# Designing an antibody against a bacterial single-stranded DNA-binding protein: reading the edits one by one

The target is the single-stranded DNA-binding protein from Burkholderiales, a protein that coats exposed single DNA strands. The site is awkward because its strands mix greasy and aromatic side chains with closely spaced charges of both signs. A binder has to cover the greasy parts while giving each charge a suitable partner, and a side chain that suits one target residue can sit badly beside the next.

The structures here are computer models, and "better" or "worse" reflects predicted interface quality, not measured affinity.

Target: MIDGLVAGRLYGEAERRTDRAGKAYSLAKVRASTAEGEVLFVNVIAFDDDLCASLHRLRDGDSVALSGSLNPRVWTDKQGNARPALDMVAHRLISMPISDAEQ

Starting antibody, heavy then light variable domain: VH: QVQLVQSGAEVKKPGASVKVSCKASGYTIGNHDIHWVRQAPGQGLEWIGEFLSFGSIINYNEKFKSKATMTVDTSTNTAYMELSSLRSEDTAVYYCASINKYVAKERLEYWGQGTLVTVSS VL: DIQMTQSPSSLSASVGDRVTITCSASSSVSKFYWYQQKPGKAPKLLIYDASTLQSGVPSRFSGSGSGTDYTFTISSLQPEDIATYYCQQDHSSSWTFGQGTKVEIK

Here is the predicted structure of the unmutated complex.
């Protein structure tokens, strides 16, 4: 299990979804930069109700730090090039952005 | 070449089952969310369900909950949908669609060519 | 589930005409798409996020709307635009399609 922290900015809005058993979960994308300045979009899924509620309060561009399980992936873009990606099962929101306080 | 190729047409009797395959080439199917859609002759499009690769979450349209079973086999890069207890009203073209979950700023989706399933007595 | 009411169910227009198709959702949606389907072919995505053209789609196609009411327009109908058009929404782990609009050249 690779656990870690991702700090970045929310890209778009978090999506609230409900599976067939009625269990809520959230999907989000976090735009994060490597130390070399390369941008990655981290695909985030959250199952914890409090974490999902916190993600839903965020807006596009809000700063976010999440901890959870990480899975590196390789995907193929429309030009056929291999690209890196990072999936996260988020367990905790580590900090809230200041702009989010007014929600 | 990136594509999604479905299994051939099937003719079945009422009460039988059918398993439609949907094979990806040029990309890893596990990096995509898979949707199944059907279209009865002369009718509109009807969503059956989705297989979200992240977390292996499966969501069915309530109408199809007891009829359809969706699976993905990453070792063969193939998605499957099994339909059970076939009735004549299940006669339709069945489509698979895959949606890339890593593209951030655009929508990248591929559709299979469709599989005709005919159910007749 | 969200109901999608698409209007009209069919239309016939001349080459060069402006064609408008509307779609109403039974409750507010956030992800909205327009598809073109020609006979014997899979649906083809034309517009995502209500108004964004898919790569390679001619600029005569456009979409607009938000909330419950959405509009699809072909600014100058061409012979190759003969097809059935579907609206589609993705809300809370389900897709719903409109019933379709068949577009013909008279």
């Amino acid at each position: 299990m690779i656990d870690g922290l991702v700090a970045g900015r929310l890209y778009g809005e978090a999506e609230r979804r409900t599976d067939r058993a009625g269990k809520a979960y959230s999907l989000a994308k976090v735009r994060a930069s490597t130390a070399e300045g390369e941008v990655l979009f981290v695909n985030v899924i959250a199952f914890d109700d409090d974490l999902c509620a916190s993600l839903h309060r965020l807006r596009d561009g809000d700063s976010v730090a999440l901890s959870g399980s990480l899975n590196p992936r390789v995907w193929t873009d429309k030009q056929g090039n291999a690209r890196p990606a990072l999936d996260m099962v988020a367990h905790r929101l580590i900090s809230m952005p200041i702009s989010d306080a007014e929600q | 070449q990136v594509q999604l190729v479905q299994s051939g047409a099937e003719v079945k009797k009422p009460g039988a089952s059918v398993k439609v395959s949907c094979k990806a080439s040029g990309y890893t199917i596990g990096n995509h969310d898979i949707h199944w859609v059907r279209q009865a002759p002369g009718q509109g499009l009807e969503w059956i369900g989705e297989f979200l690769s992240f977390g292996s979450i499966i969501n069915y349209n309530e109408k199809f909950k007891s009829k359809a079973t969706m699976t993905v086999d990453t070792s063969t890069n193939t998605a499957y949908m099994e339909l059970s207890s076939l009735r004549s009203e299940d006669t339709a073209v069945y489509y698979c669609a895959s949606i890339n979950k890593y593209v951030a700023k655009e929508r990248l989706e591929y559709w299979g060519q469709g599989t005709l399933v005919t159910v007749s007595s | 589930d969200i109901q999608m009411t698409q209007s009209p169910s069919s239309l016939s227009a001349s080459v060069g005409d402006r064609v408008t198709i509307t779609c109403s959702a039974s409750s507010s949606v956030s992800k909205f798409y327009w598809y073109q389907q020609k006979p014997g072919k899979a649906p083809k995505l034309l517009i995502y996020d209500a108004s964004t053209l898919q790569s390679g789609v001619p600029s005569r196609f456009s979409g607009s709307g938000s909330g419950t009411d959405y509009t699809f327009t072909i600014s100058s109908l061409q012979p190759e635009d003969i097809a059935t058009y579907y609206c589609q929404q993705d809300h809370s782990s389900s897709w719903t399609f409109g019933q379709g609009t068949k577009v013909e050249i008279k």

Numbering runs sequentially along each chain, so it won't match the usual antibody schemes. In the starting model, heavy E50 and light D90 paired with target R17, heavy K101 paired with target D87, and heavy F54 covered a greasy patch around target I45 and V89. Each round below edited the parent, meaning the best design so far.

## Round 1: heavy K105->I and light S93->E

The K105->I, S93->E variant's predicted grip on the target was about as tight as before, so the parent stayed as it was. Heavy K105, in CDR-H3, packed against target Y11, and isoleucine did the same. Light S93, in CDR-L3, had hydrogen-bonded to target Y25 and to the backbone of target T18, while glutamate made no lasting contact. Those hydrogen bonds were perhaps worth little here, though a paired edit can hide offsetting effects.

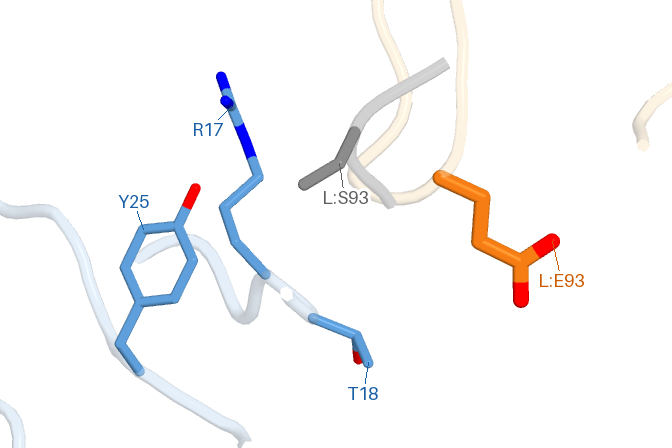
Light S93->E, with target R17, T18 and Y25; the old side chain is gray, the new one orange and the target blue. Only one of the repeated predictions is pictured each time, with dashes for its possible hydrogen bonds; the discussion ignores those that don't recur across predictions.

## Round 2: heavy G55->K

With G55->K introduced, the predicted affinity of the binder for the target rose, and K55 joined the parent. This CDR-H2 glycine had no steady contact, and the lysine only just reached target V89. Elsewhere, light S93 now hydrogen-bonded to target R17 and packed against it, while heavy F54 lost its contact with target V44. Such slight contacts at position 55 don't really explain the gain.

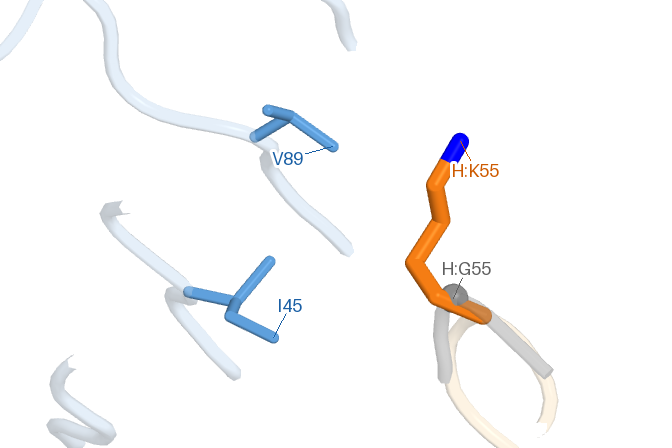
Heavy G55->K, with target I45 and V89.

## Round 3: heavy F54->L and heavy A104->I

Note re F54->L with A104->I: the pair left predicted affinity for the target about as it was, and the parent was kept. In CDR-H2, F54 lay against target I45, D87, M88 and V89; leucine kept only I45 and D87. In CDR-H3, A104 touched target Y11 and F41, and the larger isoleucine added K29. Both new side chains are greasy, like the ones they replaced, which may be why little changed.

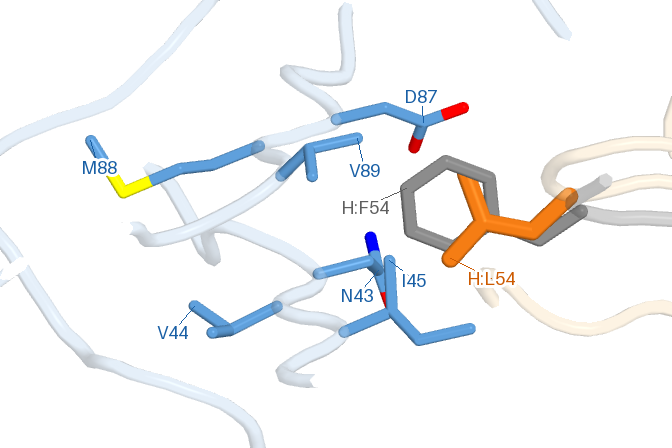
Heavy F54->L, with target N43, V44, I45, D87, M88 and V89.

## Round 4: heavy F54->L and heavy Y102->L

Let's talk about F54->L with Y102->L. Together they hurt predicted binding to the target badly, and the parent stood. L54 again kept target I45 and D87 but lost M88 and V89. Y102, in CDR-H3, had packed on target R73, W75, A85 and D87 and hydrogen-bonded to D87. Leucine still covered W75 and A85 and picked up N43, but it lost R73 and D87. A purely greasy side chain probably suits this charged neighborhood poorly, although the pair alone can't assign blame.

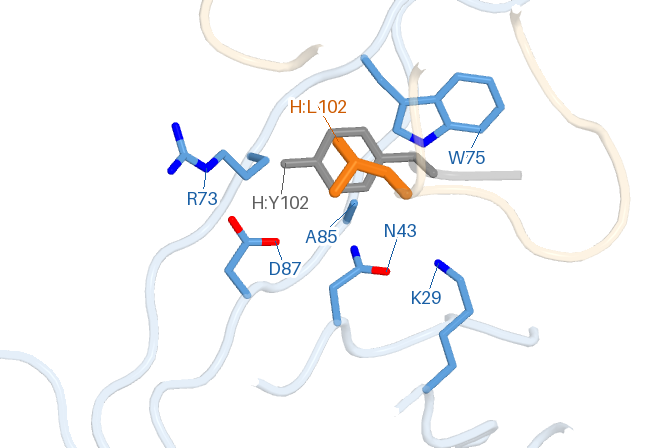
Heavy Y102->L, with target K29, N43, R73, W75, A85 and D87.

## Round 5: heavy E50->Q and heavy N59->Y

Binding was evaluated for E50->Q with N59->Y, which hurt it badly in the prediction, so neither edit was kept. Both positions are in CDR-H2. E50 formed a salt bridge with target R17; glutamine is similar in size but uncharged, and it made only marginal contact there. N59 gave up a hydrogen bond to target Y25, and its tyrosine replacement packed on target T18 and D19. The lost charge pairing is a plausible cause, but the edits were not separated.

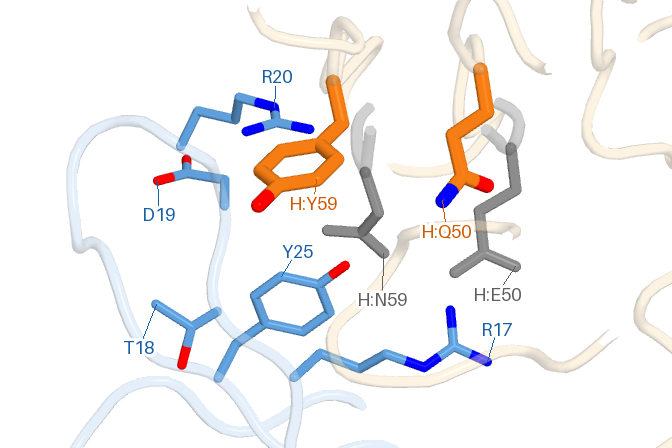
Heavy E50->Q and N59->Y, with target R17, T18, D19, R20 and Y25.

## Round 6: heavy F54->L

With F54->L in place on its own, predicted binding stayed about level, and the parent kept its phenylalanine. Leucine lost target M88 and V89, held I45 and D87, and gained N43. K55 next door also settled onto I45. The patch seems to accept either greasy side chain. This also sharpens round 4: since F54->L alone cost little, that loss depended on Y102->L, either by itself or in combination.

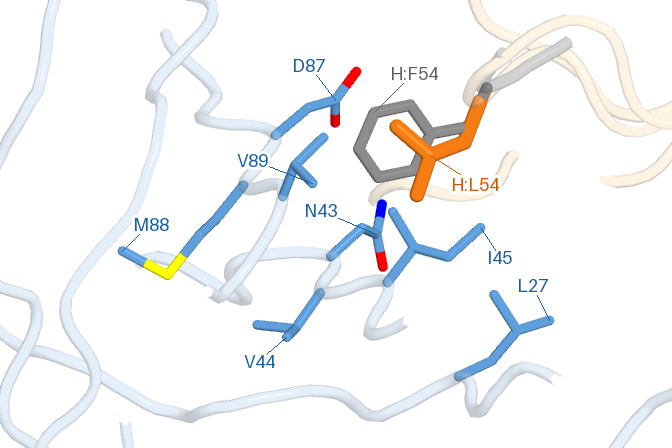
Heavy F54->L, with target L27, N43, V44, I45, D87, M88 and V89.

## Round 7: heavy N31->W and heavy Y102->R

The N31->W, Y102->R variant's predicted grip on the target was far looser than before, and the parent was unchanged. N31, in CDR-H1, had hydrogen-bonded to the backbone of target V74, while Y102 made the contacts described in round 4. The model could not place either new side chain reliably, so its contacts can't be read. One possible problem is charge, since arginine at 102 would bring a second positive group near target R73. Tryptophan's bulk could matter too.

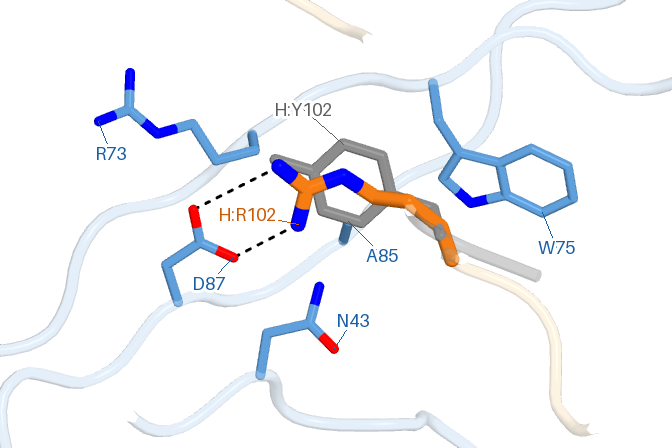
Heavy Y102->R, with target N43, R73, W75, A85 and D87.

## Round 8: heavy K101->R and heavy Y102->N

With K101->R and Y102->N introduced, the predicted affinity of the binder for the target rose, and both edits entered the parent. R101 kept everything K101 had: backbone hydrogen bonds to target K29 and N43, and a salt bridge with target D87. It also came close to target R73, a like charge. N102 kept only the packing on target W75, giving up R73, A85 and D87. On contacts alone this looks like a loss, so the gain is not explained, nor can it be assigned to one edit.

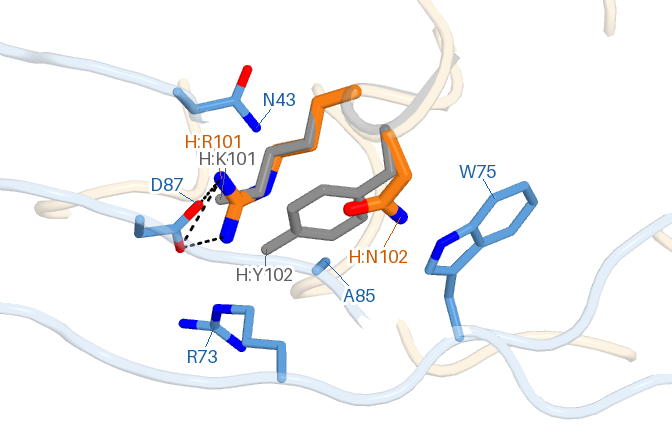
Heavy K101->R and Y102->N, with target N43, R73, W75, A85 and D87.

## Round 9: heavy L52->V and heavy K55->V

Note re L52->V with K55->V: the pair weakened predicted affinity for the target, so the parent kept L52 and K55. In CDR-H2, L52 packed on target Y25, whereas the smaller valine touched L27 instead. K55 had by now come to rest on target I45 and V89, and valine held only I45. Shorter side chains with less reach may be the reason, but the two positions can't be told apart.

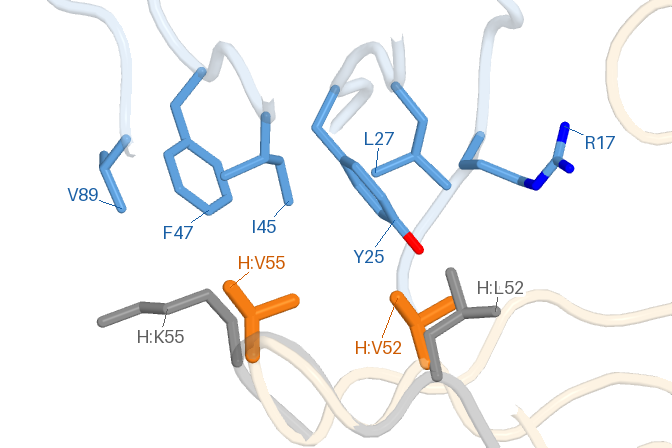
Heavy K55->V and L52->V, with target R17, Y25, L27, I45, F47 and V89.

## Round 10: heavy I58->T

Let's talk about I58->T. It didn't noticeably change predicted binding to the target, and the parent stayed put. This CDR-H2 residue made only glancing contact with target D19 and R20, and threonine did much the same, adding a brush with T18. A side chain at the edge of the interface probably has little to lose.

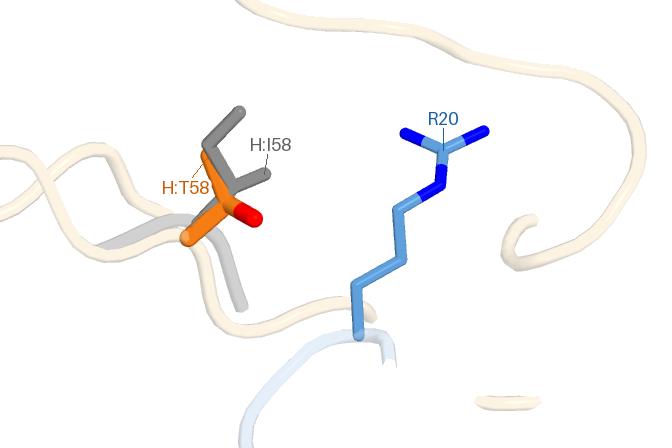
Heavy I58->T, with target R20.

## Round 11: light W95->Y

Binding was evaluated for W95->Y, which neither helped nor hurt it appreciably in the prediction; the parent kept tryptophan. W95, in CDR-L3, had no steady contact with the target. Tyrosine formed a hydrogen bond to target R17, yet that brought no clear benefit, perhaps because R17 already had heavy E50 as a charged partner.

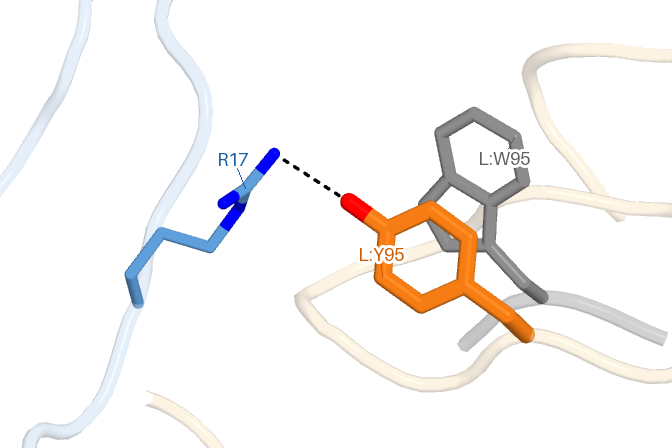
Light W95->Y, with target R17.

## Round 12: heavy N31->D and heavy I58->T

With N31->D and I58->T in place, predicted binding stayed about level, and neither was adopted. D31 exchanged the hydrogen bond to the backbone of target V74 for a salt bridge with target R73, while still packing on W75. T58 remained marginal, as in round 10. One polar interaction probably made up for the other at position 31.

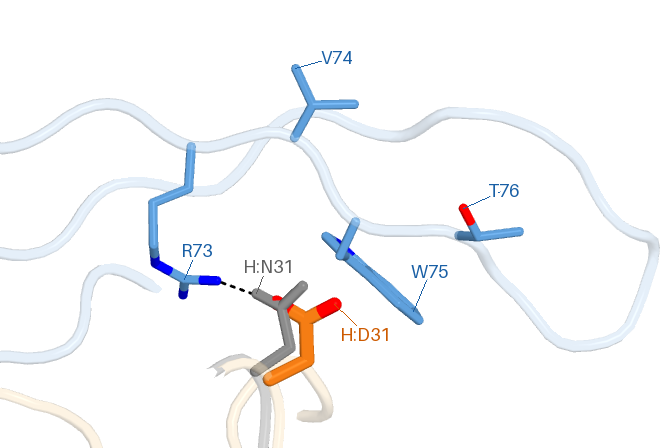
Heavy N31->D, with target R73, V74, W75 and T76.

## Round 13: heavy R101->L

The R101->L variant's predicted grip on the target was far looser than before, so arginine stayed in the parent. The backbone hydrogen bonds to target K29 and N43 survived, but the salt bridge with target D87 was gone. As a single edit this is easier to read: leucine has no charge to offer D87, and that is the likely cause. Leucine also removed the like-charge contact with R73, which evidently did not compensate.

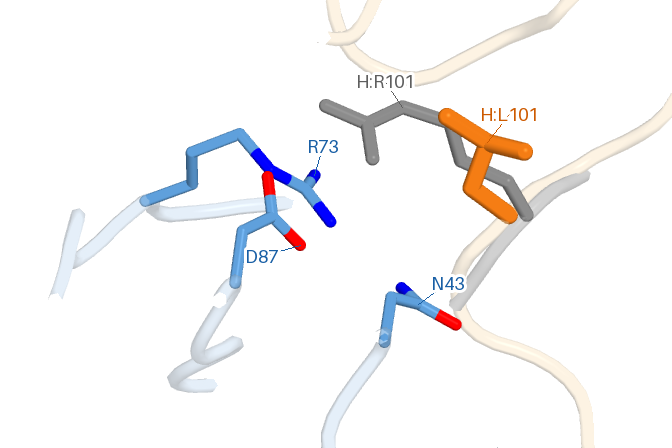
Heavy R101->L, with target N43, R73 and D87.

## Round 14: heavy E109->D

With E109->D introduced, the predicted affinity of the binder for the target fell sharply, and the parent kept glutamate. E109, in CDR-H3, formed a salt bridge with target K78. Aspartate carries the same charge on a shorter side chain and made no steady contact. Reach is therefore the likely problem, although heavy N31, K55 and R101 also lost some contacts in this model.

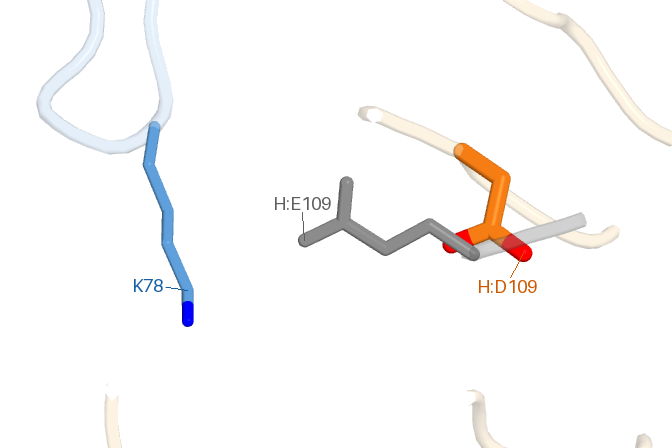
Heavy E109->D, with target K78.

## Round 15: heavy N59->Y and heavy K105->Y

Note re N59->Y with K105->Y: the pair left predicted affinity for the target about as it was, and the parent was retained. N59 had only brushed target R17 and T18, and tyrosine packed on R17. Y105 touched target Y11 more lightly than K105 had. Both positions look tolerant. Because N59->Y was harmless in this pairing, suspicion for round 5 shifts toward E50->Q, though the parent had changed in between.

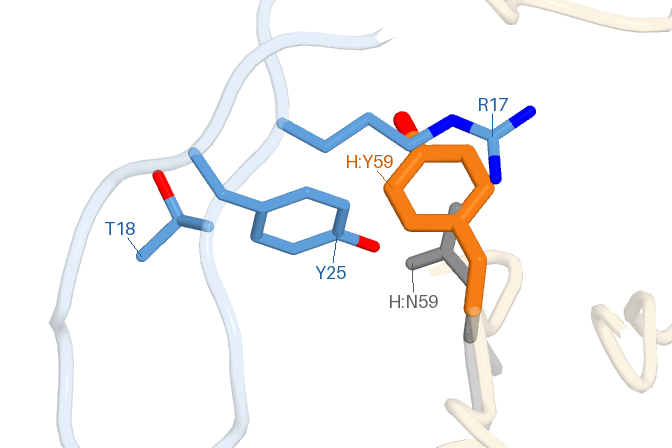
Heavy N59->Y, with target R17, T18 and Y25.

## Round 16: heavy N100->R and light S92->K

Let's talk about N100->R with S92->K. Together they hurt predicted binding to the target badly, and the parent was left alone. Heavy N100, in CDR-H3, packed on target W75, while light S92, in CDR-L3, just grazed target R16. Neither replacement could be placed reliably. Both add positive charge near target arginines, R73 and R16, so repulsion is a reasonable guess, but the edits were not tested apart.

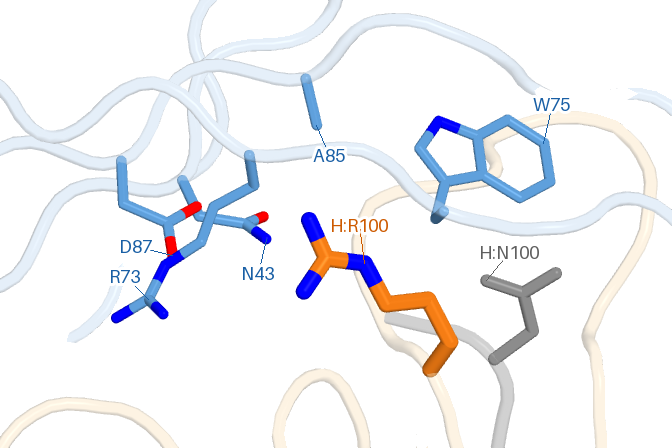
Heavy N100->R, with target N43, R73, W75, A85 and D87.

## The design that came out on top

The best design carries three heavy-chain edits, G55->K, K101->R and Y102->N, on an unchanged light chain. It was predicted to be far better than the start, with moderate confidence in the modelled interface.

Final antibody, heavy then light variable domain: VH: QVQLVQSGAEVKKPGASVKVSCKASGYTIGNHDIHWVRQAPGQGLEWIGEFLSFKSIINYNEKFKSKATMTVDTSTNTAYMELSSLRSEDTAVYYCASINRNVAKERLEYWGQGTLVTVSS VL: DIQMTQSPSSLSASVGDRVTITCSASSSVSKFYWYQQKPGKAPKLLIYDASTLQSGVPSRFSGSGSGTDYTFTISSLQPEDIATYYCQQDHSSSWTFGQGTKVEIK

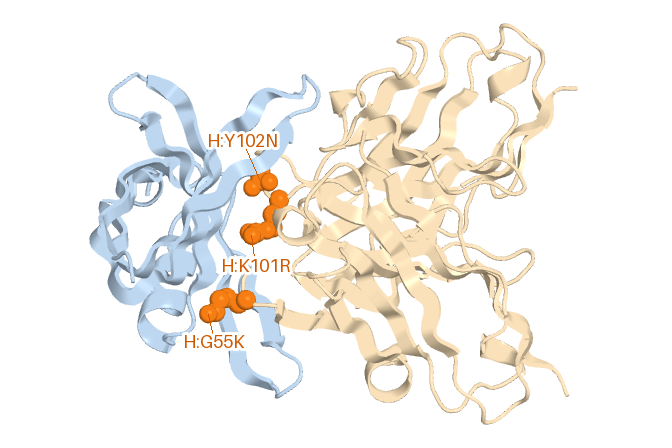
The whole final complex, with the target pale blue, the binder pale orange and the side chains that differ from the start as orange spheres.

## What this target wants from a binder

The predictions favor matching the target's charges first. Heavy 101 should be long and positive to meet target D87: lysine and arginine both served, and leucine failed alone. Heavy 109 should be glutamate, since aspartate failed to reach target K78. Heavy 50 probably needs its negative charge for target R17, though glutamine was tested only alongside another edit.

Around target W75, asparagine works at heavy 31, 100 and 102. Aspartate was also tolerated at 31, and tyrosine served at 102 before asparagine replaced it. Leucine or arginine at 102, tryptophan at 31 and arginine at 100 all appeared in pairs that did badly, so they are best avoided, with some doubt about each one's share.

Over the greasy patch at target I45, heavy 54 can be phenylalanine or leucine. Lysine beside it at 55 beat glycine, and valine there did worse when paired with L52->V. Heavy 58, 59, 104 and 105 and light 93 and 95 tolerated the changes tried, so they offer room for other needs but little predicted gain. Above all, avoid removing a charge that has a partner, and be wary of adding positive charge near the target's arginines unless, like R101, it also has an acid to pair with.